# Reshaping a minibinder's interface with Peptostreptococcus thioredoxin

An arginine ringed by acidic binder side chains is the most distinctive residue of this site on Peptostreptococcus thioredoxin. It projects from a helix near the target's C-terminus, and a neighbouring pair of strands, with their connecting loop, completes the surface. All structures here come from a model, and all effects on binding are computed from those structures rather than measured.

Target sequence: MKLLVWNKENSIEDVIKKDKIVILEFGSEVCGACKSINYKLSNWIEEREGIVGYYIAVEDNMELAAELGIFSSPVVMVYVEEALTIREAGYFGLEQILKDILRYKNLLEDK

Starting design, a helical minibinder of 89 residues: SFFSFFFVAFLKKLLKKVKKEQRKNVKFALAAVKSGDIEDAKIVLRLLKAELKQAKSDGGDSSELIKLLKILIKFMEKFIKKLKKKEKK

The predicted pose of the binder on its target:
């Protein structure tokens, strides 16, 4: 799968329904940490199925960012079965987030 | 393992009683109990709490879902406590 750029064609509510696991990355062009996270997340998603990711540029989506209480970047939000299960902002370990997502993915595939 | 037997049996009975739309949450709990991995159990508890928060904020009638989620959360907390006691030996 590929990390997509969110372009307002679909509501956030519709985006969350696109798959069982949906990742939202909020970032900005002036944020160096955001670029590193975007690169790592993009590569990680491309190697996997059943995970959909969106990049959301805060500077282009100020109203949405305000609604979600996003006052800094980067922010990573993970929805599992439409429920917000992970939210990290500012300084966080991406590796732990990705490990947790794989754990959810494995549990979803066990029936 | 004998330890997991009663936890699995409870969830299997619950799975037969819930509506189709609600079975996913019971299945998450069942997968974690079957694995016996405390980290799986913790991450399922996190998901169930997130589902409960979402259900309480929804504008529709979610009373049956809320009741189920509270049962599953208490169940998972008990299971995690039992796993922690097993690890301390």
């Amino acid at each position: 799968m590929k990390l997509l750029v969110w372009n307002k064609e679909n509501s956030i509510e519709d985006v969350i329904k696109k798959d069982k696991i949906v990742i939202l990355e909020f970032g900005s062009e002036v944020c160096g940490a955001c670029k590193s996270i975007n690169y790592k997340l993009s590569n990680w998603i491309e190697e996997r199925e059943g995970i959909v990711g969106y990049y959301i540029a805060v500077e282009d989506n100020m109203e949405l960012a305000a609604e979600l209480g996003i006052f800094s970047s980067p922010v990573v939000m993970v929805y599992v079965e439409e429920a917000l299960t992970i939210r990290e902002a500012g300084y966080f370990g991406l590796e732990q987030i990705l490990k947790d997502i794989l754990r959810y993915k494995n549990l979803l595939e066990d029936k | 393992s004998f330890f997991s037997f009663f936890f699995v049996a409870f969830l299997k009975k619950l799975l037969k009683k819930v509506k189709k739309e609600q079975r996913k949450n019971v299945k998450f709990a069942l997968a974690a109990v079957k694995s016996g991995d405390i980290e799986d159990a913790k991450i399922v508890l996190r998901l169930l709490k997130a589902e409960l928060k979402q259900a309480k904020s929804d504008g529709g009638d979610s009373s049956e879902l809320i009741k189920l989620l509270k049962i599953l959360i208490k169940f998972m907390e008990k299971f995690i406590k039992k796993l922690k006691k097993k690890e301390k030996k």

The arginine is R103, and it shares the target helix with D100, Y104, L107 and L108. The target's strands and loop supply V80, E81, A83 and T85. The binder faces them with helices 2 and 3. Each mutant is made from the running best, initially the starting design, and compared with it. Changes carry forward only when a mutant becomes the running best.

## The nonpolar centre

The I43F mutant is predicted to bind far worse. In binder helix 3, I43 rests against target D100, R103 and Y104, and its backbone hydrogen-bonds to Y104. With phenylalanine there, the binder cannot be placed reliably, so the new contacts are unknown. A rigid aromatic ring is probably too large for a position so close to the target helix.

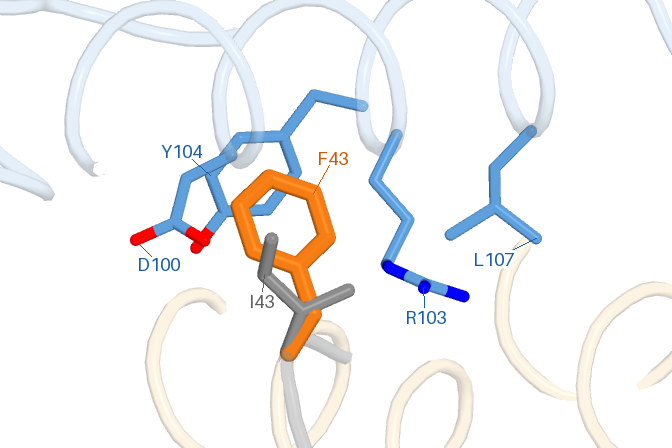
I43F is overlaid on the earlier pose near target D100, R103, Y104 and L107, with the old side chain gray, the new one orange and target residues blue. Each close-up shows one of several predicted models, with close polar atoms joined by dashes; the text counts only contacts that most of the models share.

Combining V44A with L47K gives a much poorer predicted binder. Both positions lie in helix 3, where V44 grazes target L107 and L47 sits against target V80. The mutant has no dependable pose. Burying a lysine's charge beside valine is a plausible cost, as is trimming nonpolar surface at position 44, but the two effects cannot be separated.

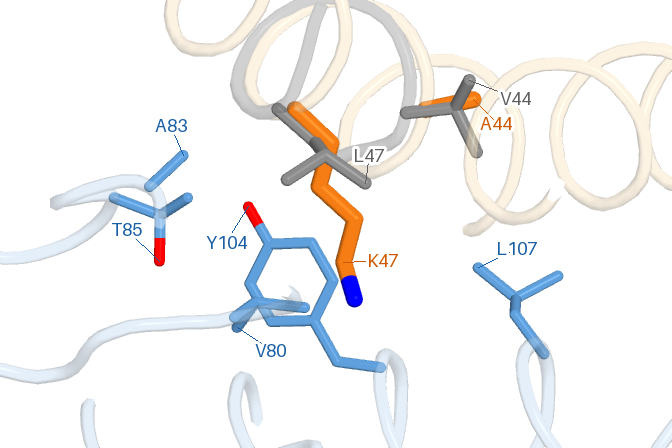
V44A and L47K are overlaid on the earlier pose beside target V80, A83, T85, Y104 and L107.

With F28S, the design is predicted to bind far worse. F28 reaches from binder helix 2 to target E81, L107 and L108, whereas the serine mutant has no reliable placement. A small polar side chain presumably cannot cover the target's leucines.

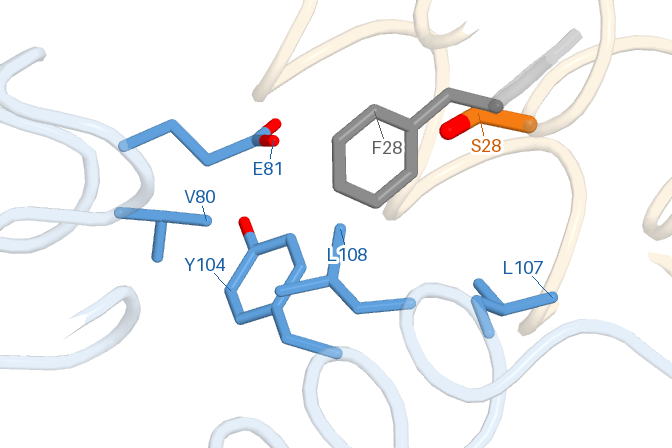
F28S is shown with target V80, E81, Y104, L107 and L108.

A9K together with F28L makes a better predicted binder, which becomes the running best. L28 keeps the contacts with target L107 and L108 and gives up the one with E81, suggesting that an aliphatic side chain is enough for this patch. Position 9, in helix 1, has no lasting target contact as either residue. That makes F28L the likelier cause, although neither change is tested alone. Binder E51 also now lies near target E81, bringing like charges together.

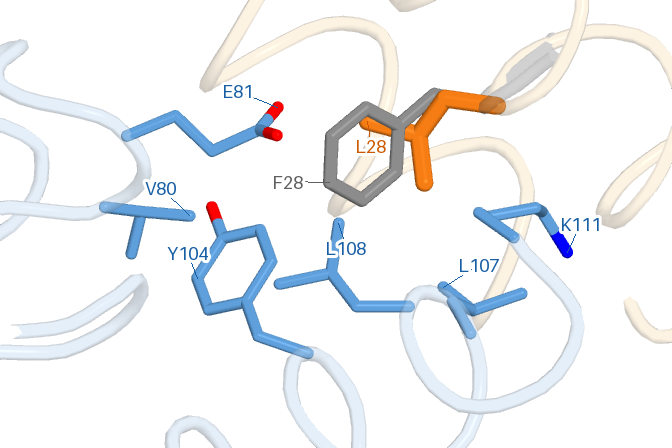
F28L is shown with target V80, E81, Y104, L107, L108 and K111.

## Helix 2 and the periphery

The A31S mutant is predicted to bind worse. Alanine and serine at this helix 2 position both just brush target L107, but binder D40 loses its packing against target R103. A hydroxyl may be poorly accommodated beside the leucine and disturb the fit nearby.

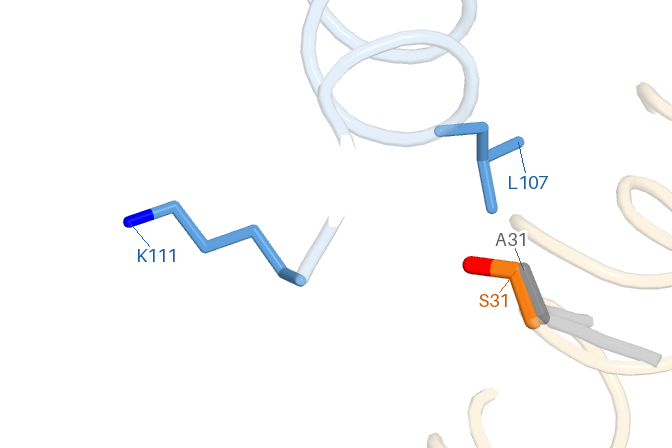
A31S is shown beside target L107 and K111.

Pairing K24Q with K27M yields a far poorer predicted binder. In the running best, these helix 2 lysines make only glancing contacts, K24 with target E81 and K27 with target K111. The mutant cannot be positioned with confidence. Losing positive charge near E81 may matter, but such light contacts do not explain so large an effect.

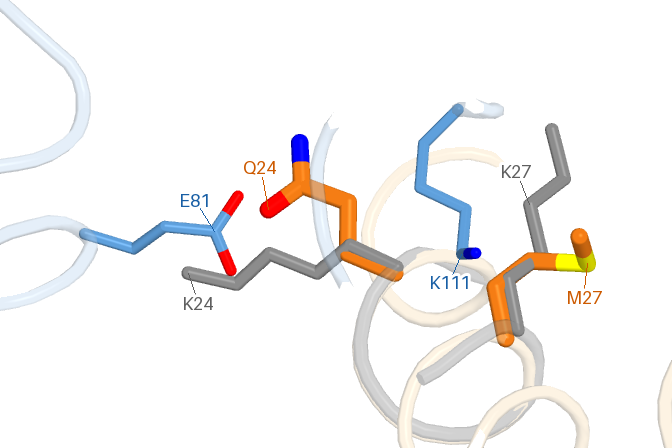
K24Q and K27M are overlaid on the earlier pose near target E81 and K111.

The mutant carrying S62M and I73V is predicted to bind about as well as the running best, and neither change is kept. Binder position 62 lies in a loop and 73 in helix 4, and neither engages the target steadily before or after. A salt bridge appears between binder K24 and target E81, without a net predicted gain.

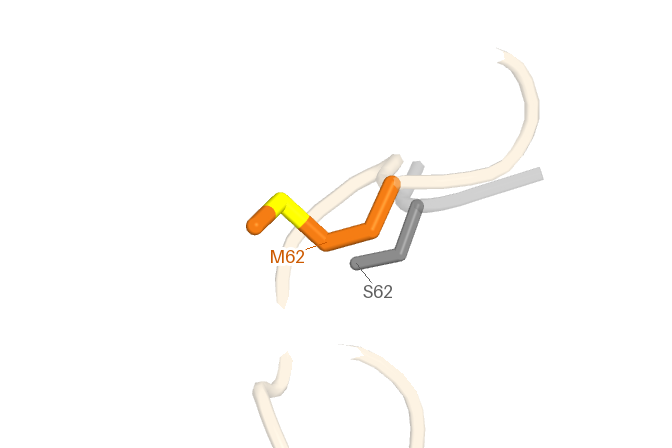
S62M is shown with no target residue close enough to be drawn.

## The charged residues of helix 3 and their neighbours

E51D makes the design a poorer predicted binder. Binder E51 lies against target A83 and close to the negative charge of target E81. The shorter aspartate hardly reaches A83, so it appears to sacrifice packing while keeping an acid at this edge of the site.

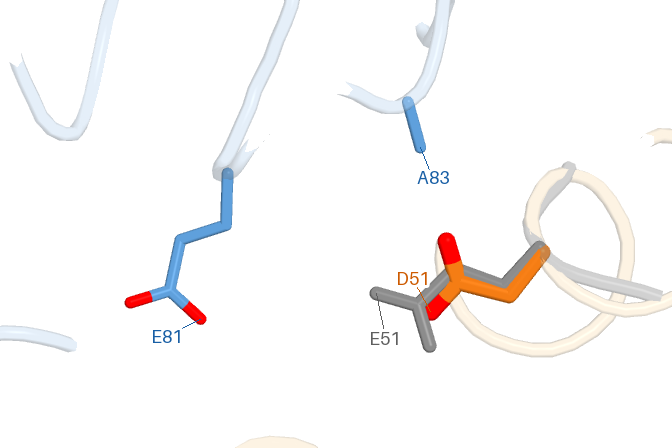
E51D is shown beside target E81 and A83.

The E39S mutant is predicted to bind far worse. Near the start of helix 3, E39 leans on target R103. Serine makes no persistent target contact, and the binder adopts a different pose. The long acidic side chain may help orient the binder around the arginine, even without a salt bridge of its own.

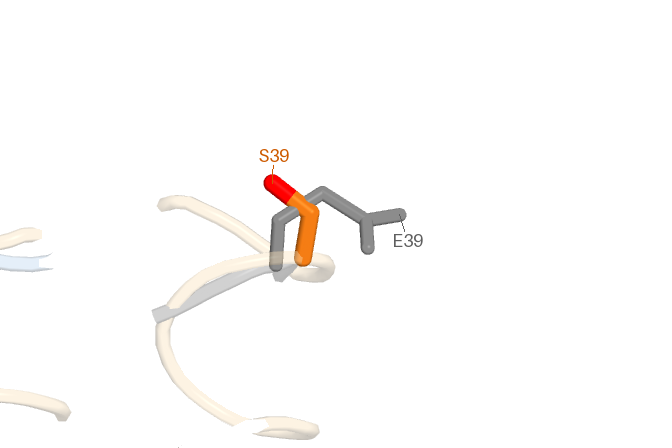
E39S is shown with the old binder overlaid on the new pose and no target residue near enough to be drawn.

With R46N, the design is predicted to bind worse. Binder R46 spans both parts of the site: it forms a salt bridge with D100 on the target helix, and it lies against strand residue T85 and hydrogen-bonds to its backbone. Asparagine keeps that hydrogen bond and adds one to target Y104, but loses the salt bridge and the packing. Elsewhere, binder K24 pairs with target E81, while binder D40 loses its packing against target R103. The new bonds apparently cannot replace arginine's reach and charge.

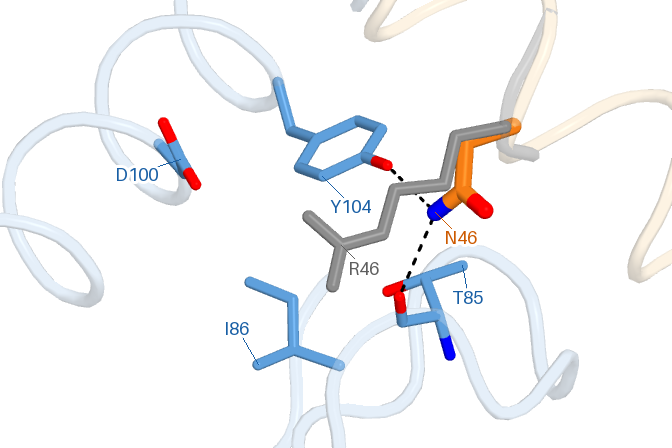
R46N is shown with target T85, I86, D100 and Y104.

E51N leaves predicted binding essentially unchanged and is not carried forward. Like aspartate, asparagine only skims target A83, but it also removes the negative charge near target E81. Comparing these similarly sized residues suggests that relief from repulsion offsets the lost packing.

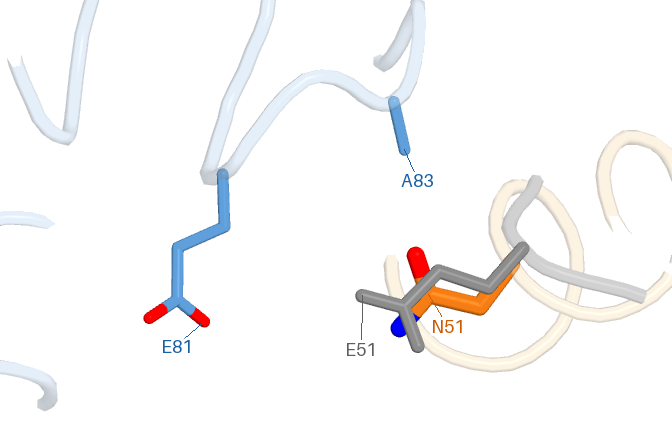
E51N is shown beside target E81 and A83.

L28K combined with L47N is a far poorer predicted binder. Binder L28 covers target L107 and L108, while L47 nestles among target V80, T85 and Y104. No trustworthy pose emerges for the mutant. Both changes put water-seeking groups against largely nonpolar surface, which is probably costly, though the share of each is unknown.

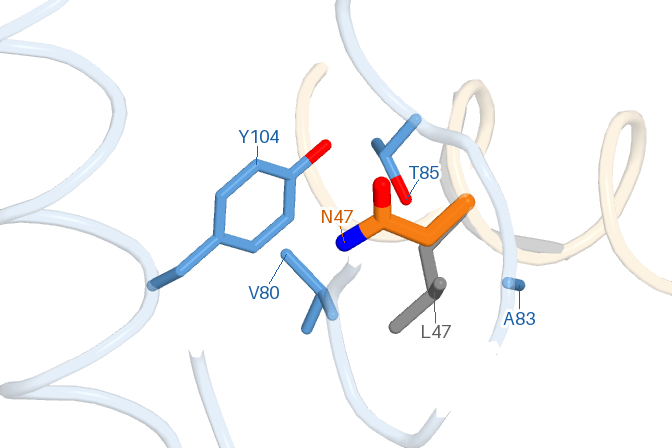
L47N is overlaid on the earlier pose near target V80, A83, T85 and Y104.

The E51L mutant is predicted to bind better and becomes the running best. Leucine maintains the contact with target A83 without placing a negative charge beside target E81. Binder K24 gains a salt bridge to E81, although L28 loses its packing against target L108. Together with the aspartate and asparagine mutants, this suggests that position 51 benefits from being both uncharged and able to cover A83.

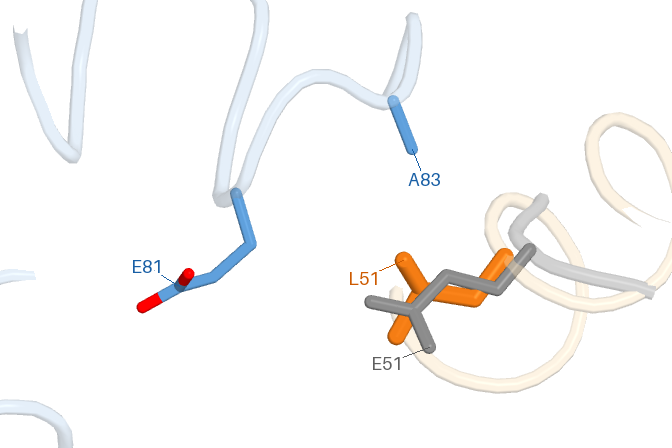
E51L is shown beside target E81 and A83.

## Along the target helix

D40N produces a much poorer predicted binder. In helix 3, D40 forms a salt bridge with target R103 and lies against both R103 and L107. Asparagine is nearly the same shape, yet the mutant has no reliable pose. This points to the negative charge as the important feature opposite the arginine.

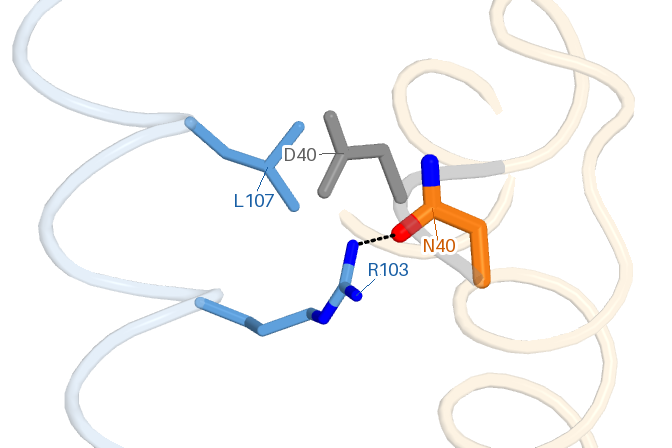
D40N is shown with target R103 and L107.

With A32E, the design is predicted to bind far worse. A32, in helix 2, lightly touches target L107, and the glutamate mutant's placement is uncertain. A longer, charged side chain probably finds neither room nor a polar partner beside that leucine.

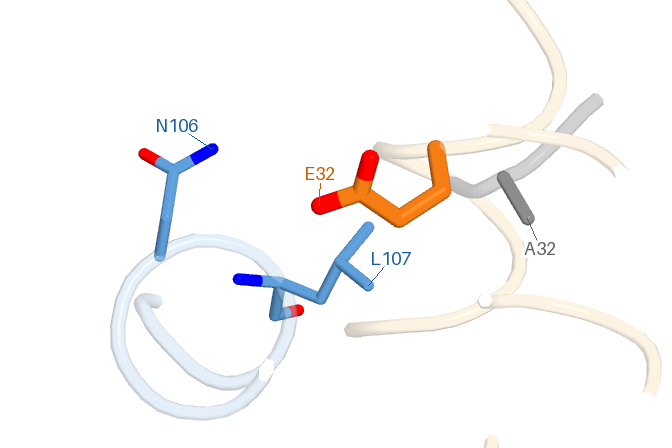
A32E is overlaid on the earlier pose near target N106 and L107.

The R46I mutant is a poorer predicted binder. Isoleucine merely grazes target T85 and Y104, giving up arginine's salt bridge to D100 and its hydrogen bond to the T85 backbone. Both replacements at binder position 46 lose the D100 pairing, which supports the inference that it contributes.

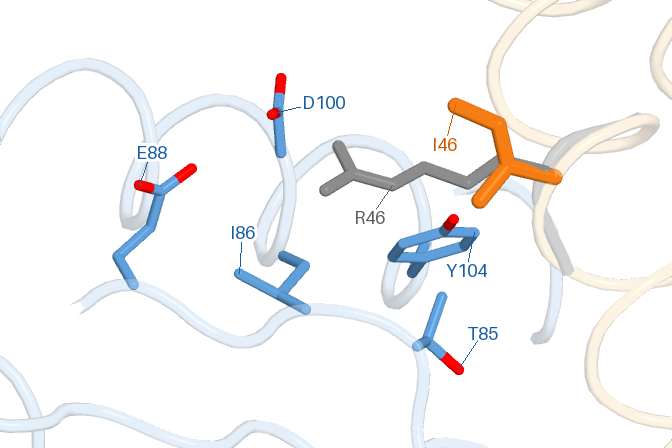
R46I is shown with target T85, I86, E88, D100 and Y104.

The mutant with A31F and A32M is predicted to bind far worse. Where the helix 2 alanines scarcely reach target L107, both larger residues press against it, and M32 also meets target Y104. The pose shifts: binder Q22 and N25 gain hydrogen bonds to the target's L84 backbone and T85 respectively, and R46 reaches target Q96. Meanwhile, binder D37 loses its salt bridge to R103, D40 its packing against L107, and I43 its backbone hydrogen bond to Y104. The added bulk seems to lever the binder away from interactions worth more than the new ones.

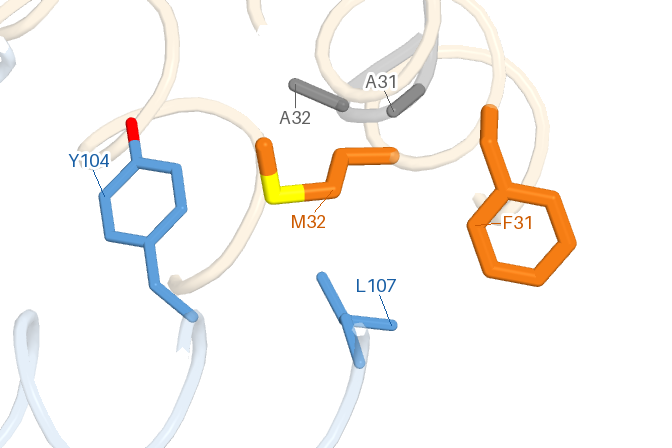
A31F and A32M are shown near target Y104 and L107, with the old binder overlaid on the new pose.

I43A gives a better predicted binder and becomes the running best. Alanine drops isoleucine's contact with target D100, but still fits against R103 and Y104 and retains the backbone hydrogen bond to Y104. Binder V44 now settles against target L107. The smaller side chain probably lets helix 3 seat more closely, consistent with the phenylalanine result at this position.

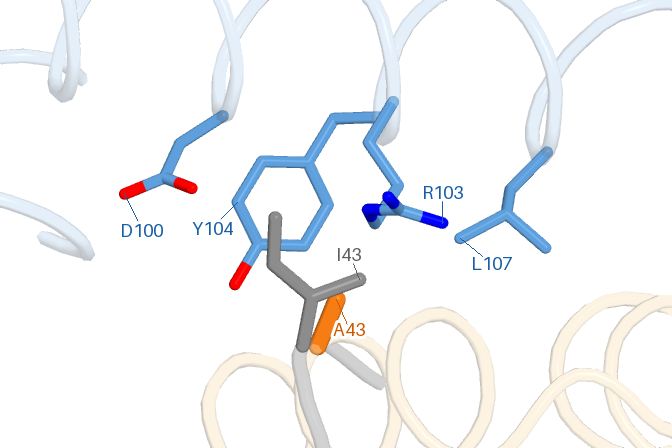
I43A is shown with target D100, R103, Y104 and L107.

With A43L and F75V together, the design is predicted to bind far worse. L43 touches target D100 and Y104 but lacks alanine's R103 contact and backbone hydrogen bond, and binder R46 loses its packing against target T85. Position 75, in helix 4, has no sustained target contact in either form. Crowding at 43 fits the other mutants there, though F75V could also disturb the binder's own fold.

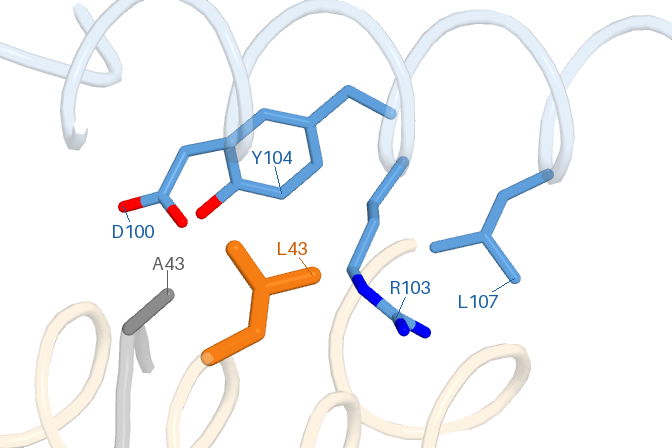
A43L is shown near target D100, R103, Y104 and L107, with the old binder overlaid on the new pose.

## The interface as a whole

The best design overall carries A9K, F28L, I43A and E51L. It is predicted to bind far better than the starting design, and its interface is modelled with confidence, with binder L28 again touching both target L107 and L108.

Final sequence: SFFSFFFVKFLKKLLKKVKKEQRKNVKLALAAVKSGDIEDAKAVLRLLKALLKQAKSDGGDSSELIKLLKILIKFMEKFIKKLKKKEKK

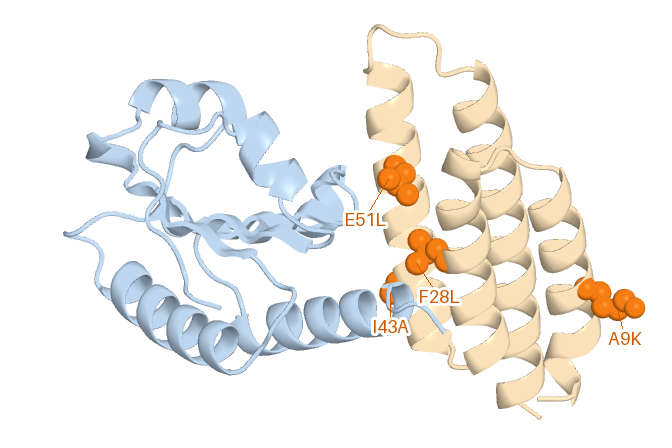
The final complex is shown with the target pale blue, the binder pale orange and the side chains that differ from the start as orange spheres.

The predictions favor a close-fitting nonpolar centre. Leucine suits binder position 28, against target L107 and L108, and position 47, against V80, T85 and Y104. Alanine suits position 43, where the backbone hydrogen-bonds to Y104 and neighbouring V44 meets L107. At position 51, leucine covers target A83 without repelling E81.

Around that centre, the predictions favor complementary charges: binder D37 and D40 paired with target R103, E39 retained nearby, R46 reaching target D100 and T85, and K24 opposite target E81. They argue against polar or charged residues facing the nonpolar patch, extra bulk at 43 or at the alanine pair 31 and 32, an acid at 51, and removing the charges at 39, 40 or 46.